# Designing an Antibody Fv Against ThiS: A Mixed Surface of Strands and Glycine Loops

The target is ThiS, a thiamine biosynthesis protein from *Desulfotignum*, a small sulfur carrier with a ubiquitin-like fold. The binder is an antibody Fv, with chains VH and VL numbered sequentially from their first residues.

Target sequence: MEIELRLYGGLNRYAPDGQTCSACLVAPSATISDAVTRLGIPGTVHITVLRNGRREDMSTRLEPGDTLTLLPDIDGG

Starting design: VH: EVQLVQSGAEVKKPGSSVKVSCKASGYTFTYSIINWVRQAPGQGLEWMGEIDLLSDDTFYAQKFQGRVTITADKSTSTAYMELSSLRSEDTAVYYCAREEFDVEKLGMFDYWGQGTTVTVSS VL: DIQMTQSPSSLSASVGDRVTITCRISENVYSQLAWYQQKPGKAPKLLIYAADSLEDGVPSRFSGSGSGTDFTLTISSLQPEDFATYYCQHGKKMTRTFGQGTKLEIK

Backbone model:
């Protein structure tokens, strides 16, 4: 199934093509964790993941057309 | 308090360029995205582009691709927007606006500069 | 292209009226929708973020609702200072757009 992946704050460097916004194919039963783990982001890089603009458990199953947004954990001003 | 203070009004001839500055204060400049939005007289708001200040990545609206350049100087907490090959249709008020790395406010502009009037006339 | 249409384009109402402005979007933006107020000669001011969350310092007579493609801004009891143009804006990255605006006149 296809989802949209959006990467903020330089996280696009972990995408295969370096794009900040891209379509991504995942297995039909993939979770948020499955999709994020495929990027290979180092465990020392702390991130926040949003599904369709909201925080959800990493075990949440994705649906076709979902948008995953990743941003680095930072203190906002 | 968060403030975005823009450079003063400009009068330009067709074919020239303009560079508008936006100085930020009251927050950590590099933990934000600066967006540029313009408004022609009597018209609505038009998004031009952005710079992600954590990564220095820039993104431009298709209409302005090739004419707009957005940059920043992190040492002075100042963003810049340069628009080249000016036409009379580019006469507008140009705003900078802050987008914060906030889960609920991502993609939305919580603080705006006062605006910079750019007039393009021969 | 994401199309955004506000209704109505202009509106006259009396002090104390309940006013409703709608925004329809050609694509599902979930709750990534903001409302802005702009007075003549002034920069826009954020009123509502995430479709229904009130920005700090905004009077509680303002509220937002909706998700997906249909969104509503409501002013529960119109005040004289609410004369302005109101814009919806989606926060979907790389396709950011504003609605065409709704001019609110008090009559």
């Amino acid at each position: 199934m296809e989802i949209e992946l959006r990467l903020y704050g330089g996280l696009n460097r972990y995408a295969p093509d370096g794009q900040t916004c891209s379509a991504c194919l995942v297995a039909p039963s993939a979770t948020i964790s499955d999709a994020v783990t495929r990027l290979g982001i180092p465990g020392t890089v702390h991130i926040t993941v949003l599904r369709n603009g909201r925080r959800e458990d990493m075990s949440t199953r994705l649906e076709p057309g979902d948008t995953l947004t990743l941003l680095p954990d930072i203190d906002g001003g | 308090e968060v403030q975005l203070v823009q450079s003063g009004a400009e009068v330009k001839k067709p074919g020239s360029s303009v560079k508008v500055s936006c100085k930020a204060s009251g927050y950590t400049f590099t933990y934000s995205i600066i967006n540029w939005v313009r408004q022609a007289p009597g018209q609505g708001l038009e998004w031009m582009g952005e710079i992600d200040l954590l990564s220095d990545d820039t993104f431009y609206a298709q209409k302005f691709q090739g004419r707009v350049t957005i940059t920043a100087d992190k040492s002075t907490s100042t963003a810049y927007m340069e628009l080249s090959s000016l036409r009379s249709e580019d006469t507008a008020v140009y705003y900078c606006a802050r987008e914060e790395f906030d889960v609920e406010k991502l993609g939305m502009f919580d603080y705006w500069g006062q605006g910079t009037t750019v007039t393009v006339s021969s | 292209d994401i199309q955004m249409t506000q209704s109505p384009s202009s509106l006259s109402a009396s002090v104390g009226d309940r006013v409703t402005i709608t925004c329809r979007i050609s694509e599902n933006v979930y709750s990534q929708l903001a409302w802005y107020q702009q007075k003549p000669g002034k920069a826009p001011k954020l009123l509502i973020y995430a479709a229904d969350s009130l920005e700090d310092g905004v009077p509680s007579r303002f509220s937002g609702s909706g998700s997906g493609t249909d969104f509503t801004l409501t002013i529960s009891s119109l005040q004289p200072e609410d004369f302005a143009t109101y814009y919806c804006q989606h926060g979907k990255k790389m396709t950011r757009t504003f609605g065409q605006g709704t001019k609110l006149e008090i009559k």

The site poses a mixed chemical problem. Target strands offer charge at E4 and R6 and grease at L50 and L71. Beside them, loops carry the aromatic Y8, the small, flexible G9 and G10, and the polar N52. A binder must cover the greasy parts, answer the charges, and fit closely against glycines that have no side chains to grip.

In the starting design, VH I33 and F101 lay against target Y8, VH D52 hydrogen-bonded to the backbone of G9, and VL K92 formed a salt bridge with E4. All structures and outcomes here are computed: a structure prediction model's interface score, not a laboratory assay, decided how each variant fared. Each edit was tried on the best design so far.

## Trial 1: VH L106P

L106 sits in CDR-H3, where its side chain rested on target Y8. The edit put a rigid proline there.

Were the binder to take on L106P, the predicted result would be no change in binding, so the best design so far stood. P106 moved to L50 and G53 of the target, while VH F101 let go of G9. VL Y30 gained a hydrogen bond to D66. One likely reason is that one nonpolar contact replaced another.

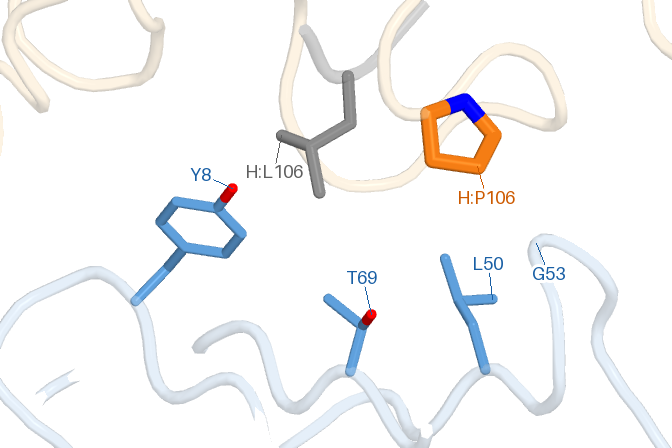
Close-up of VH L106P, old side chain gray and new one orange, with target residues Y8, L50, G53 and T69 in blue. Dashes in these pictures mark polar contacts in a single prediction; the text goes by what most predictions agree on, which may be fewer bonds.

## Trial 2: VH S55L

S55, in CDR-H2, made only light contact with target G9 and G10. The edit replaced a small polar side chain with a larger, greasy one.

A quick pass on S55L suggested that it would hurt binding, and the edit was dropped. The model could not place L55 reliably, so the contacts do not explain the result. Leucine's extra bulk beside the glycine loop is a plausible cause.

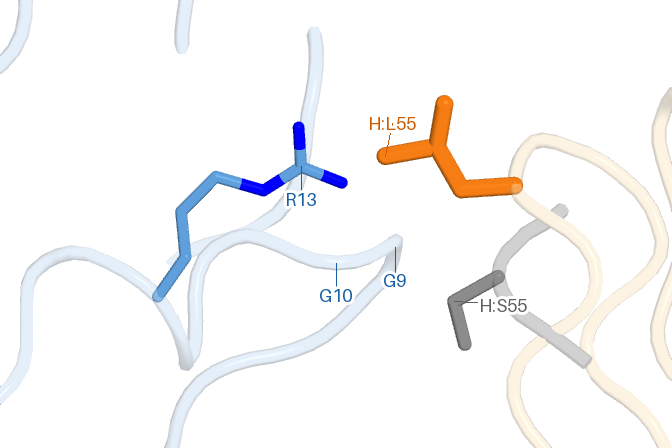
Close-up of VH S55L, with target residues G9, G10 and R13.

## Trial 3: VL Y30W

Y30, in CDR-L1, lay against target N52. The edit exchanged one large aromatic side chain for another.

The Y30W variant, set against the best design so far, was predicted to be an equivalent binder, and it was not carried forward. W30 still lay against N52 and added a hydrogen bond to it. Similar size and aromatic character may account for the similar result, though the extra bond brought no predicted gain.

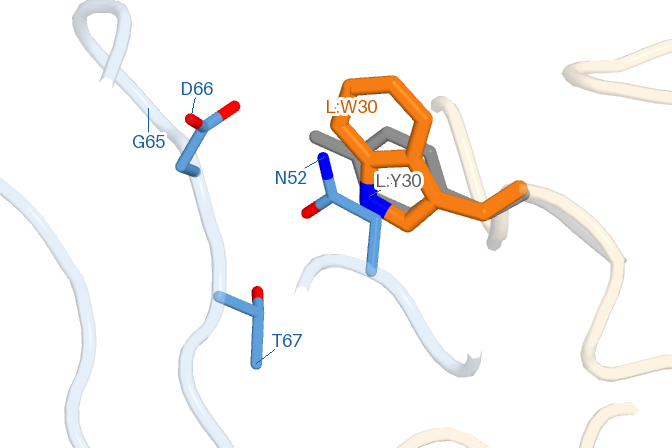
Close-up of VL Y30W, with target residues N52, G65, D66 and T67.

## Trial 4: VH Y27L

Y27, in CDR-H1, had no steady contact with the target. The edit removed its aromatic ring and hydroxyl.

With Y27L applied, contact with the target was expected to persist unchanged, and the best design so far was kept. L27 had no steady contact either, although VL Q32 now met N52. A side chain away from the interface probably has little direct influence on it.

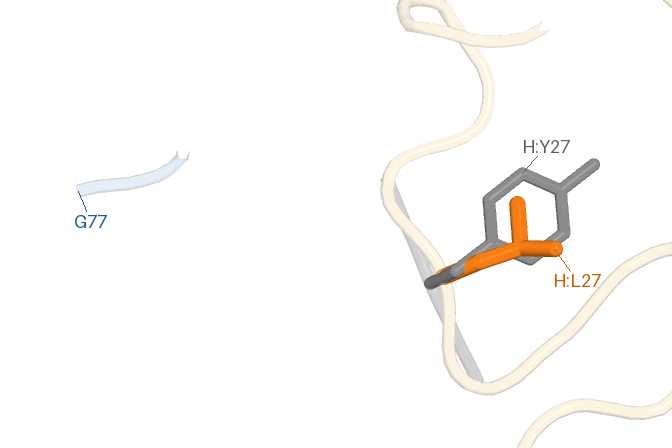
Close-up of VH Y27L, with target residue G77.

## Trial 5: VH S55G

This edit returned to S55 in CDR-H2, which lightly touched target G9 and G10. Here the side chain was reduced to a single hydrogen.

Upon S55G, the complex was predicted to form more readily, so G55 was carried forward. G55 still only brushed G9 and G10, while VH D57 newly rested on T20. The contacts explain little, but a smaller residue may fit better against the glycine loop.

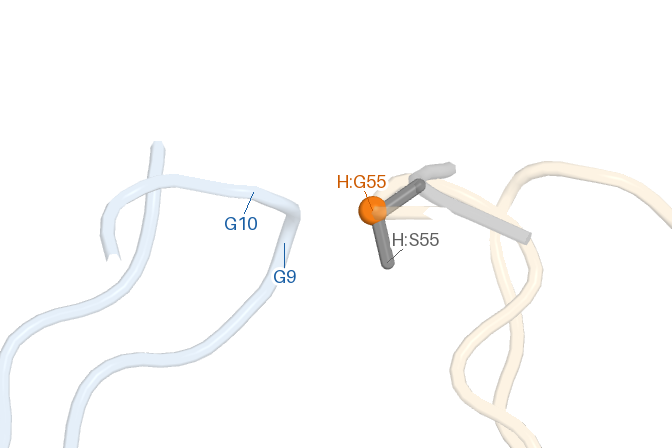
Close-up of VH S55G, with target residues G9 and G10.

## Trial 6: VH G55T

The new G55 made slight contact with target G9 and G10. The edit gave it a branched, partly polar side chain.

Were the binder to take on G55T, the predicted result would be a large loss of binding; G55 was retained. T55 had no reliable modelled position, so there are no contacts to interpret. Added bulk is again a reasonable suspect.

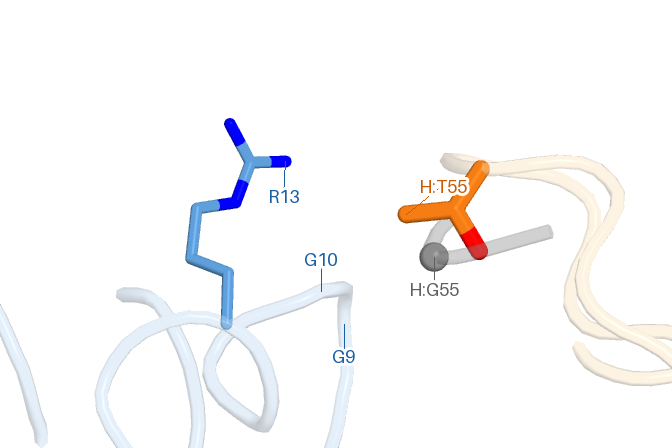
Close-up of VH G55T, with target residues G9, G10 and R13.

## Trial 7: VH L53V + VL Q32M + VL M94I

Three edits came together. VH L53, in CDR-H2, had no steady target contact. VL Q32, in CDR-L1, lay against G53, and VL M94, in CDR-L3, covered R6, Y8 and C21.

A quick pass on the trio suggested that it would help binding, and all three edits were carried forward. V53 still had no steady contact. M32 covered N52 and G53, while I94 rested on E4, R6 and T20, with a backbone hydrogen bond to E4. VH E99 also gained a salt bridge with R6, but VL K92 lost its backbone bond to that residue. Better nonpolar coverage may have helped, but the trial cannot divide the credit.

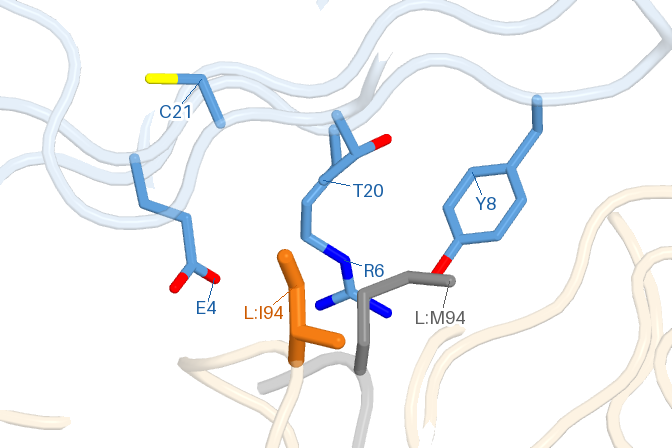
Close-up of VL M94I, one of the three edits, with target residues E4, R6, Y8, T20 and C21.

## Trial 8: VH L54W

L54, in CDR-H2, lay against target G9. The edit offered a much larger aromatic surface.

The L54W variant, set against the best design so far, was predicted to be an equivalent binder, so L54 remained. W54 reached G9, P72 and I74. Meanwhile VH Y31 lost I74 and VH L106 lost L71, so the gains may have been offset nearby.

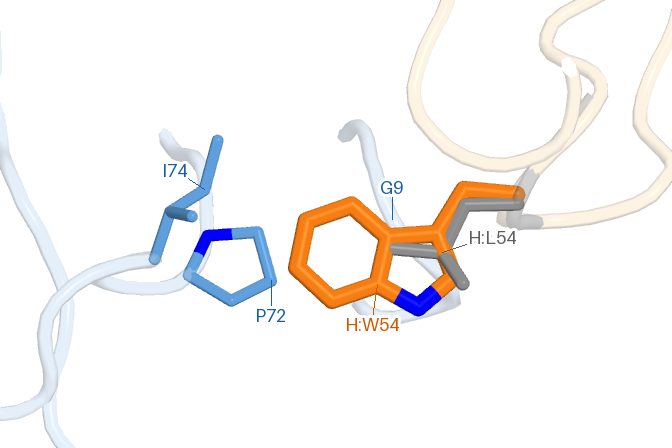
Close-up of VH L54W, with target residues G9, P72 and I74.

## Trial 9: VH G55N

G55 now lightly touched target G9, G10 and N12. The edit supplied a polar amide.

With G55N applied, contact with the target was expected to weaken, and G55 stayed. Yet N55 hydrogen-bonded to the backbone of L7 and G10 and rested on G10 and N12. Elsewhere, VH E99 lost its salt bridge with R6 while VH E50 gained one. The new bonds may not have repaid the cost of fitting a larger side chain.

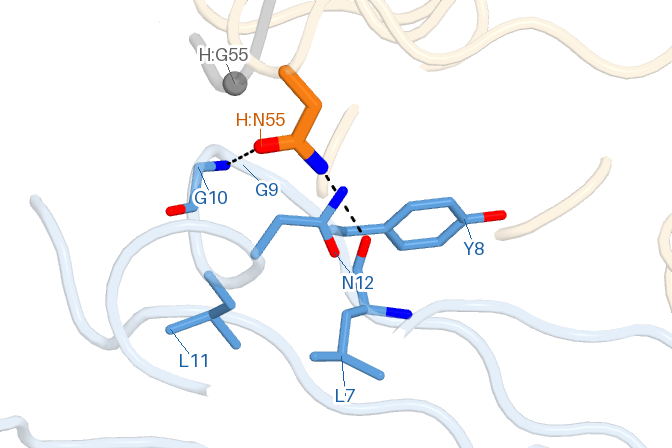
Close-up of VH G55N, with target residues L7, Y8, G9, G10, L11 and N12.

## Trial 10: VH L106M

In the best design so far, L106 of CDR-H3 rested on target T69 and L71. The edit swapped it for another nonpolar side chain.

Upon L106M, the complex was predicted to form as readily as before, and L106 was kept. M106 lay against Y8 instead, and VL K93 lost its contact with E4. Shared nonpolar character may explain why the exchange mattered so little.

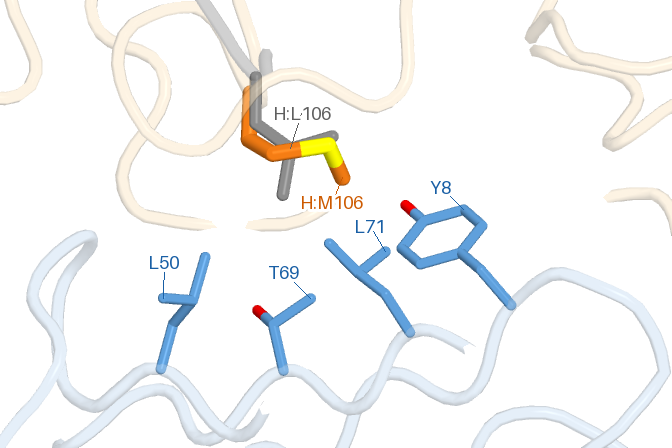
Close-up of VH L106M, with target residues Y8, L50, T69 and L71.

## Trial 11: VH G55Q

G55 again had only light contact with target G9, G10 and N12. Glutamine offered an amide on a longer side chain than asparagine's.

Were the binder to take on G55Q, the predicted result would be a loss of binding, and the edit was dropped. Q55 hydrogen-bonded to the backbone of L7, G10, L11 and N12. However, VH E99 lost its salt bridge with R6, and VH F101 lost I74. The long side chain's bulk may have outweighed its many polar contacts.

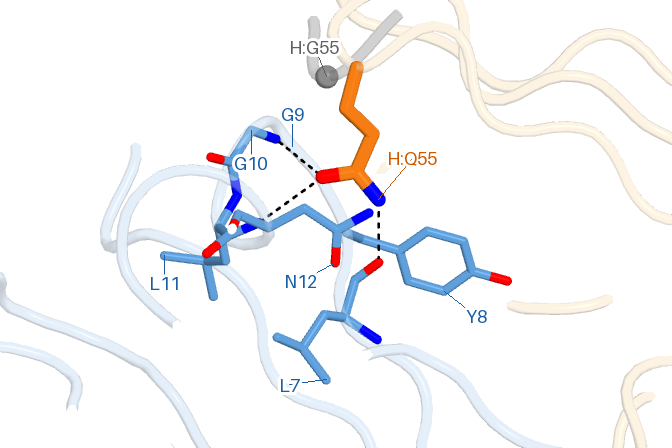
Close-up of VH G55Q, with target residues L7, Y8, G9, G10, L11 and N12.

## Trial 12: VL I94F

I94, in CDR-L3, covered target E4, R6 and T20 and made a backbone hydrogen bond to E4. The edit introduced a larger aromatic ring.

A quick pass on I94F suggested that it would hurt binding, so I94 stayed. F94 kept those contacts and added C21 and S22. But R6 lost both its salt bridge with VH E99 and its backbone hydrogen bond from VL G91. The ring's size may have disturbed those neighbors.

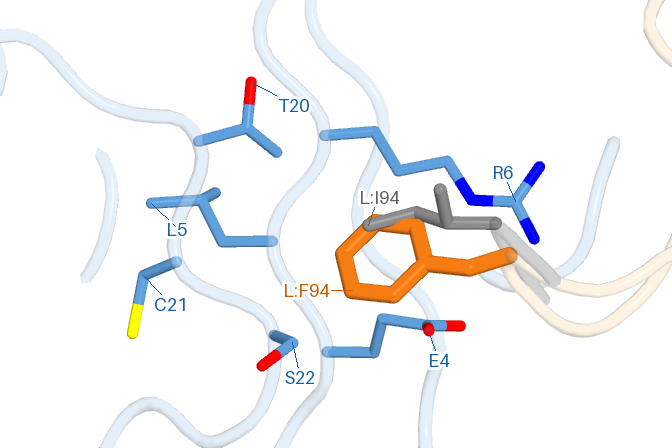
Close-up of VL I94F, with target residues E4, L5, R6, T20, C21 and S22.

## Trial 13: VH L54F

L54 lay against target G9 from CDR-H2. The edit gave it an aromatic ring smaller than tryptophan's.

The L54F variant, set against the best design so far, was predicted to be an equivalent binder, and it was not adopted. F54 touched both G9 and G10. Another nonpolar side chain seems to do much the same job here.

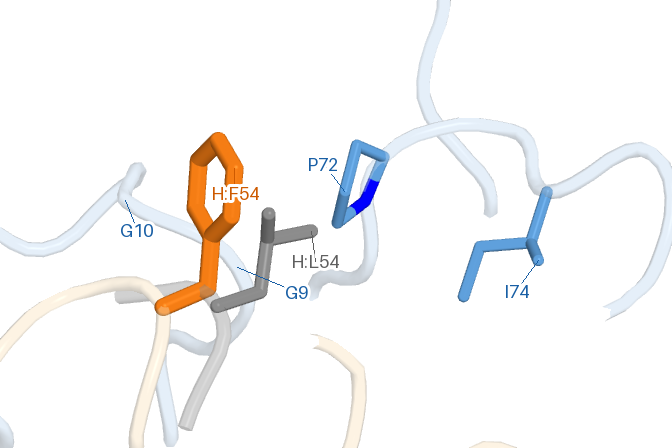
Close-up of VH L54F, with target residues G9, G10, P72 and I74.

## Trial 14: VL G91S

G91, in CDR-L3, made a backbone hydrogen bond to target R6. The edit added a small polar side chain.

With G91S applied, contact with the target was expected to strengthen, so S91 was carried forward. It kept the backbone bond to R6, and VL K93 gained another. VH D57 gained a hydrogen bond to T20, though VH E99 lost its salt bridge with R6. Serine's side chain made no listed contact, so any benefit was probably indirect, perhaps through a less flexible backbone.

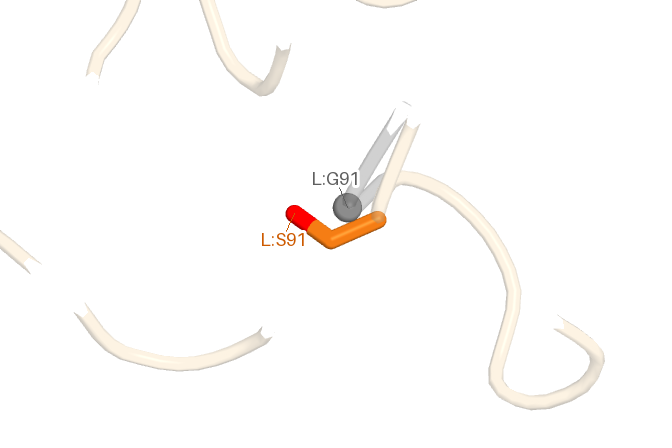
Close-up of VL G91S, where no target residue is close enough to be drawn.

## Trial 15: VL Y30R

Y30 of CDR-L1 now hydrogen-bonded to target N52 and D66 and lay against N52. The edit replaced its ring with a positively charged side chain.

Upon Y30R, the complex was predicted to form as readily as before, and Y30 was retained. R30 formed a salt bridge with D66 and hydrogen-bonded to the backbone of P64. VH E50 lost its hydrogen bond to Y8, and VH D57 lost its bond to T20. Attraction between opposite charges may have compensated for the lost contacts.

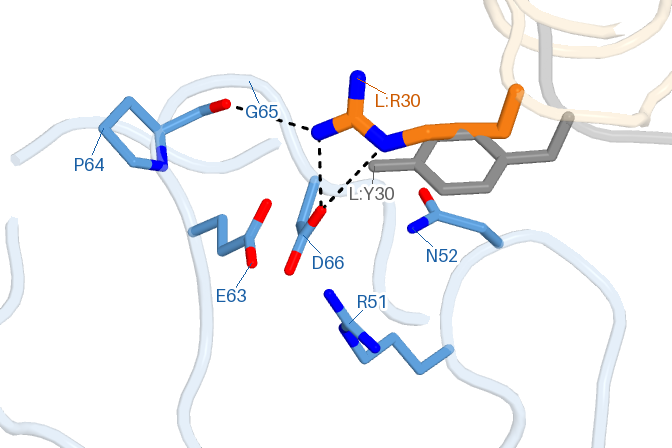
Close-up of VL Y30R, with target residues R51, N52, E63, P64, G65 and D66.

## Trial 16: VH L54F

This edit was tried again, now with VL S91 present. L54 still rested on target G9.

Were the binder to take on L54F, the predicted result would be no change in binding; L54 stayed. F54 also rested on G9. VH L106 lost L71, and VL S31 lost its hydrogen bond to R54. Again, one nonpolar side chain probably stood in for another.

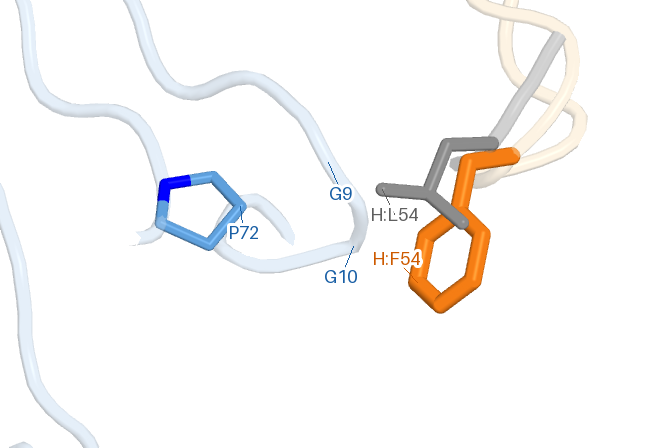
Close-up of VH L54F in the later design, with target residues G9, G10 and P72.

## Trial 17: VH G55D

G55 still brushed target G9 and G10. The edit added a short, negatively charged side chain.

A quick pass on G55D suggested that it would hurt binding, and G55 was kept. D55 hydrogen-bonded to the backbone of G10 and rested on that residue. Yet VH D52 lost its contact with Y8, and VH E50 lost its hydrogen bond there. Adding bulk and charge may have cost more than the new bond returned.

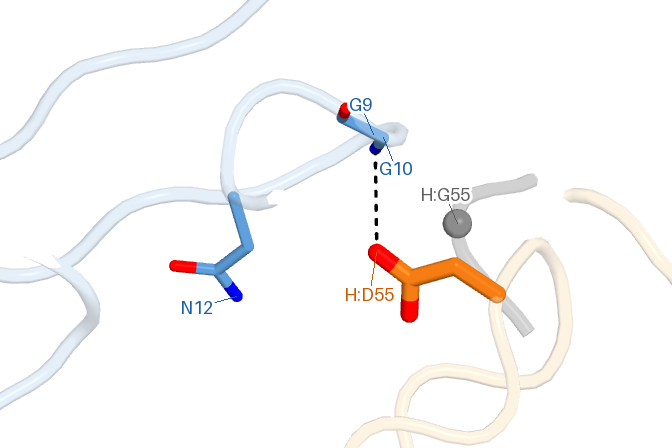
Close-up of VH G55D, with target residues G9, G10 and N12.

## Trial 18: VH D52Y

D52, in CDR-H2, lay against target Y8 and hydrogen-bonded to the backbone of G9. The edit replaced its compact charged group with a large aromatic one.

The D52Y variant, set against the best design so far, was predicted to be a far weaker binder, and D52 remained. Y52 touched Y8 and G9 but lost the hydrogen bond. VH D57 took up a bond to G9's backbone, giving up those to N12 and T20. Tyrosine's size and lack of negative charge may both have mattered.

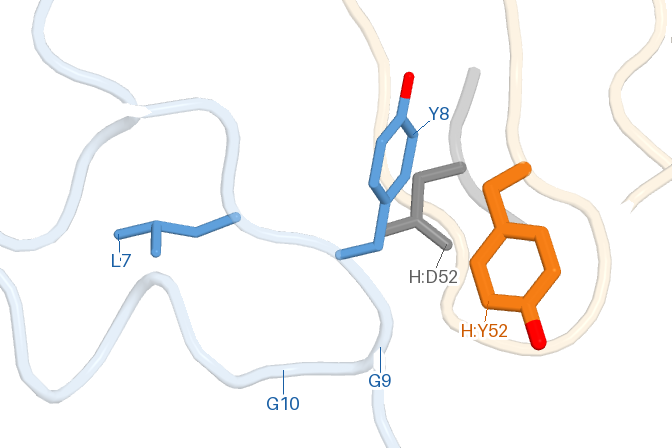
Close-up of VH D52Y, with target residues L7, Y8, G9 and G10.

## The Final Design

The overall best design combined VH L53V and S55G with VL Q32M, G91S and M94I. It was predicted to be far better than the starting design.

Final design: VH: EVQLVQSGAEVKKPGSSVKVSCKASGYTFTYSIINWVRQAPGQGLEWMGEIDVLGDDTFYAQKFQGRVTITADKSTSTAYMELSSLRSEDTAVYYCAREEFDVEKLGMFDYWGQGTTVTVSS VL: DIQMTQSPSSLSASVGDRVTITCRISENVYSMLAWYQQKPGKAPKLLIYAADSLEDGVPSRFSGSGSGTDFTLTISSLQPEDFATYYCQHSKKITRTFGQGTKLEIK

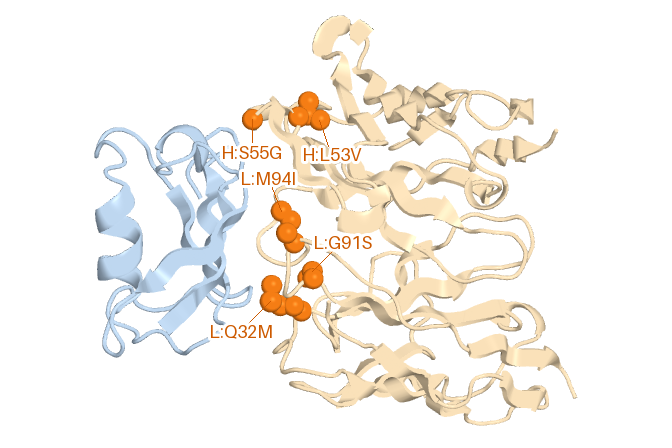
The whole final complex, with the target pale blue, the binder pale orange, and the side chains that differ from the start shown as orange spheres.

## What This Target Wants From a Binder

The predictions favor close contact with the target's glycine loop. At VH 55, glycine outranked serine, and every larger side chain tried on either background ranked worse, even when it gained hydrogen bonds. Avoid bulk there. At VH 52, keep aspartate, which is small, negatively charged and bonded to the backbone of target G9; tyrosine was a poor substitute.

VH 54 and 106 need nonpolar side chains, but their exact shape seems flexible. VH F101 and I33 also cover target Y8, though neither was tested by an edit. VL 30 accepts tyrosine, tryptophan or arginine near N52 and D66, while VH 27 seems to matter little.

In CDR-L3, serine at VL 91 is favored over glycine, while the backbone there bonds to R6. At VL 94, isoleucine is favored over phenylalanine, but its advantage over methionine remains uncertain because it arrived with VH L53V and VL Q32M. The separate value of those two edits is equally unresolved.

The broader lesson is to judge the whole interface: a new contact is useful only if the surrounding ones can afford it.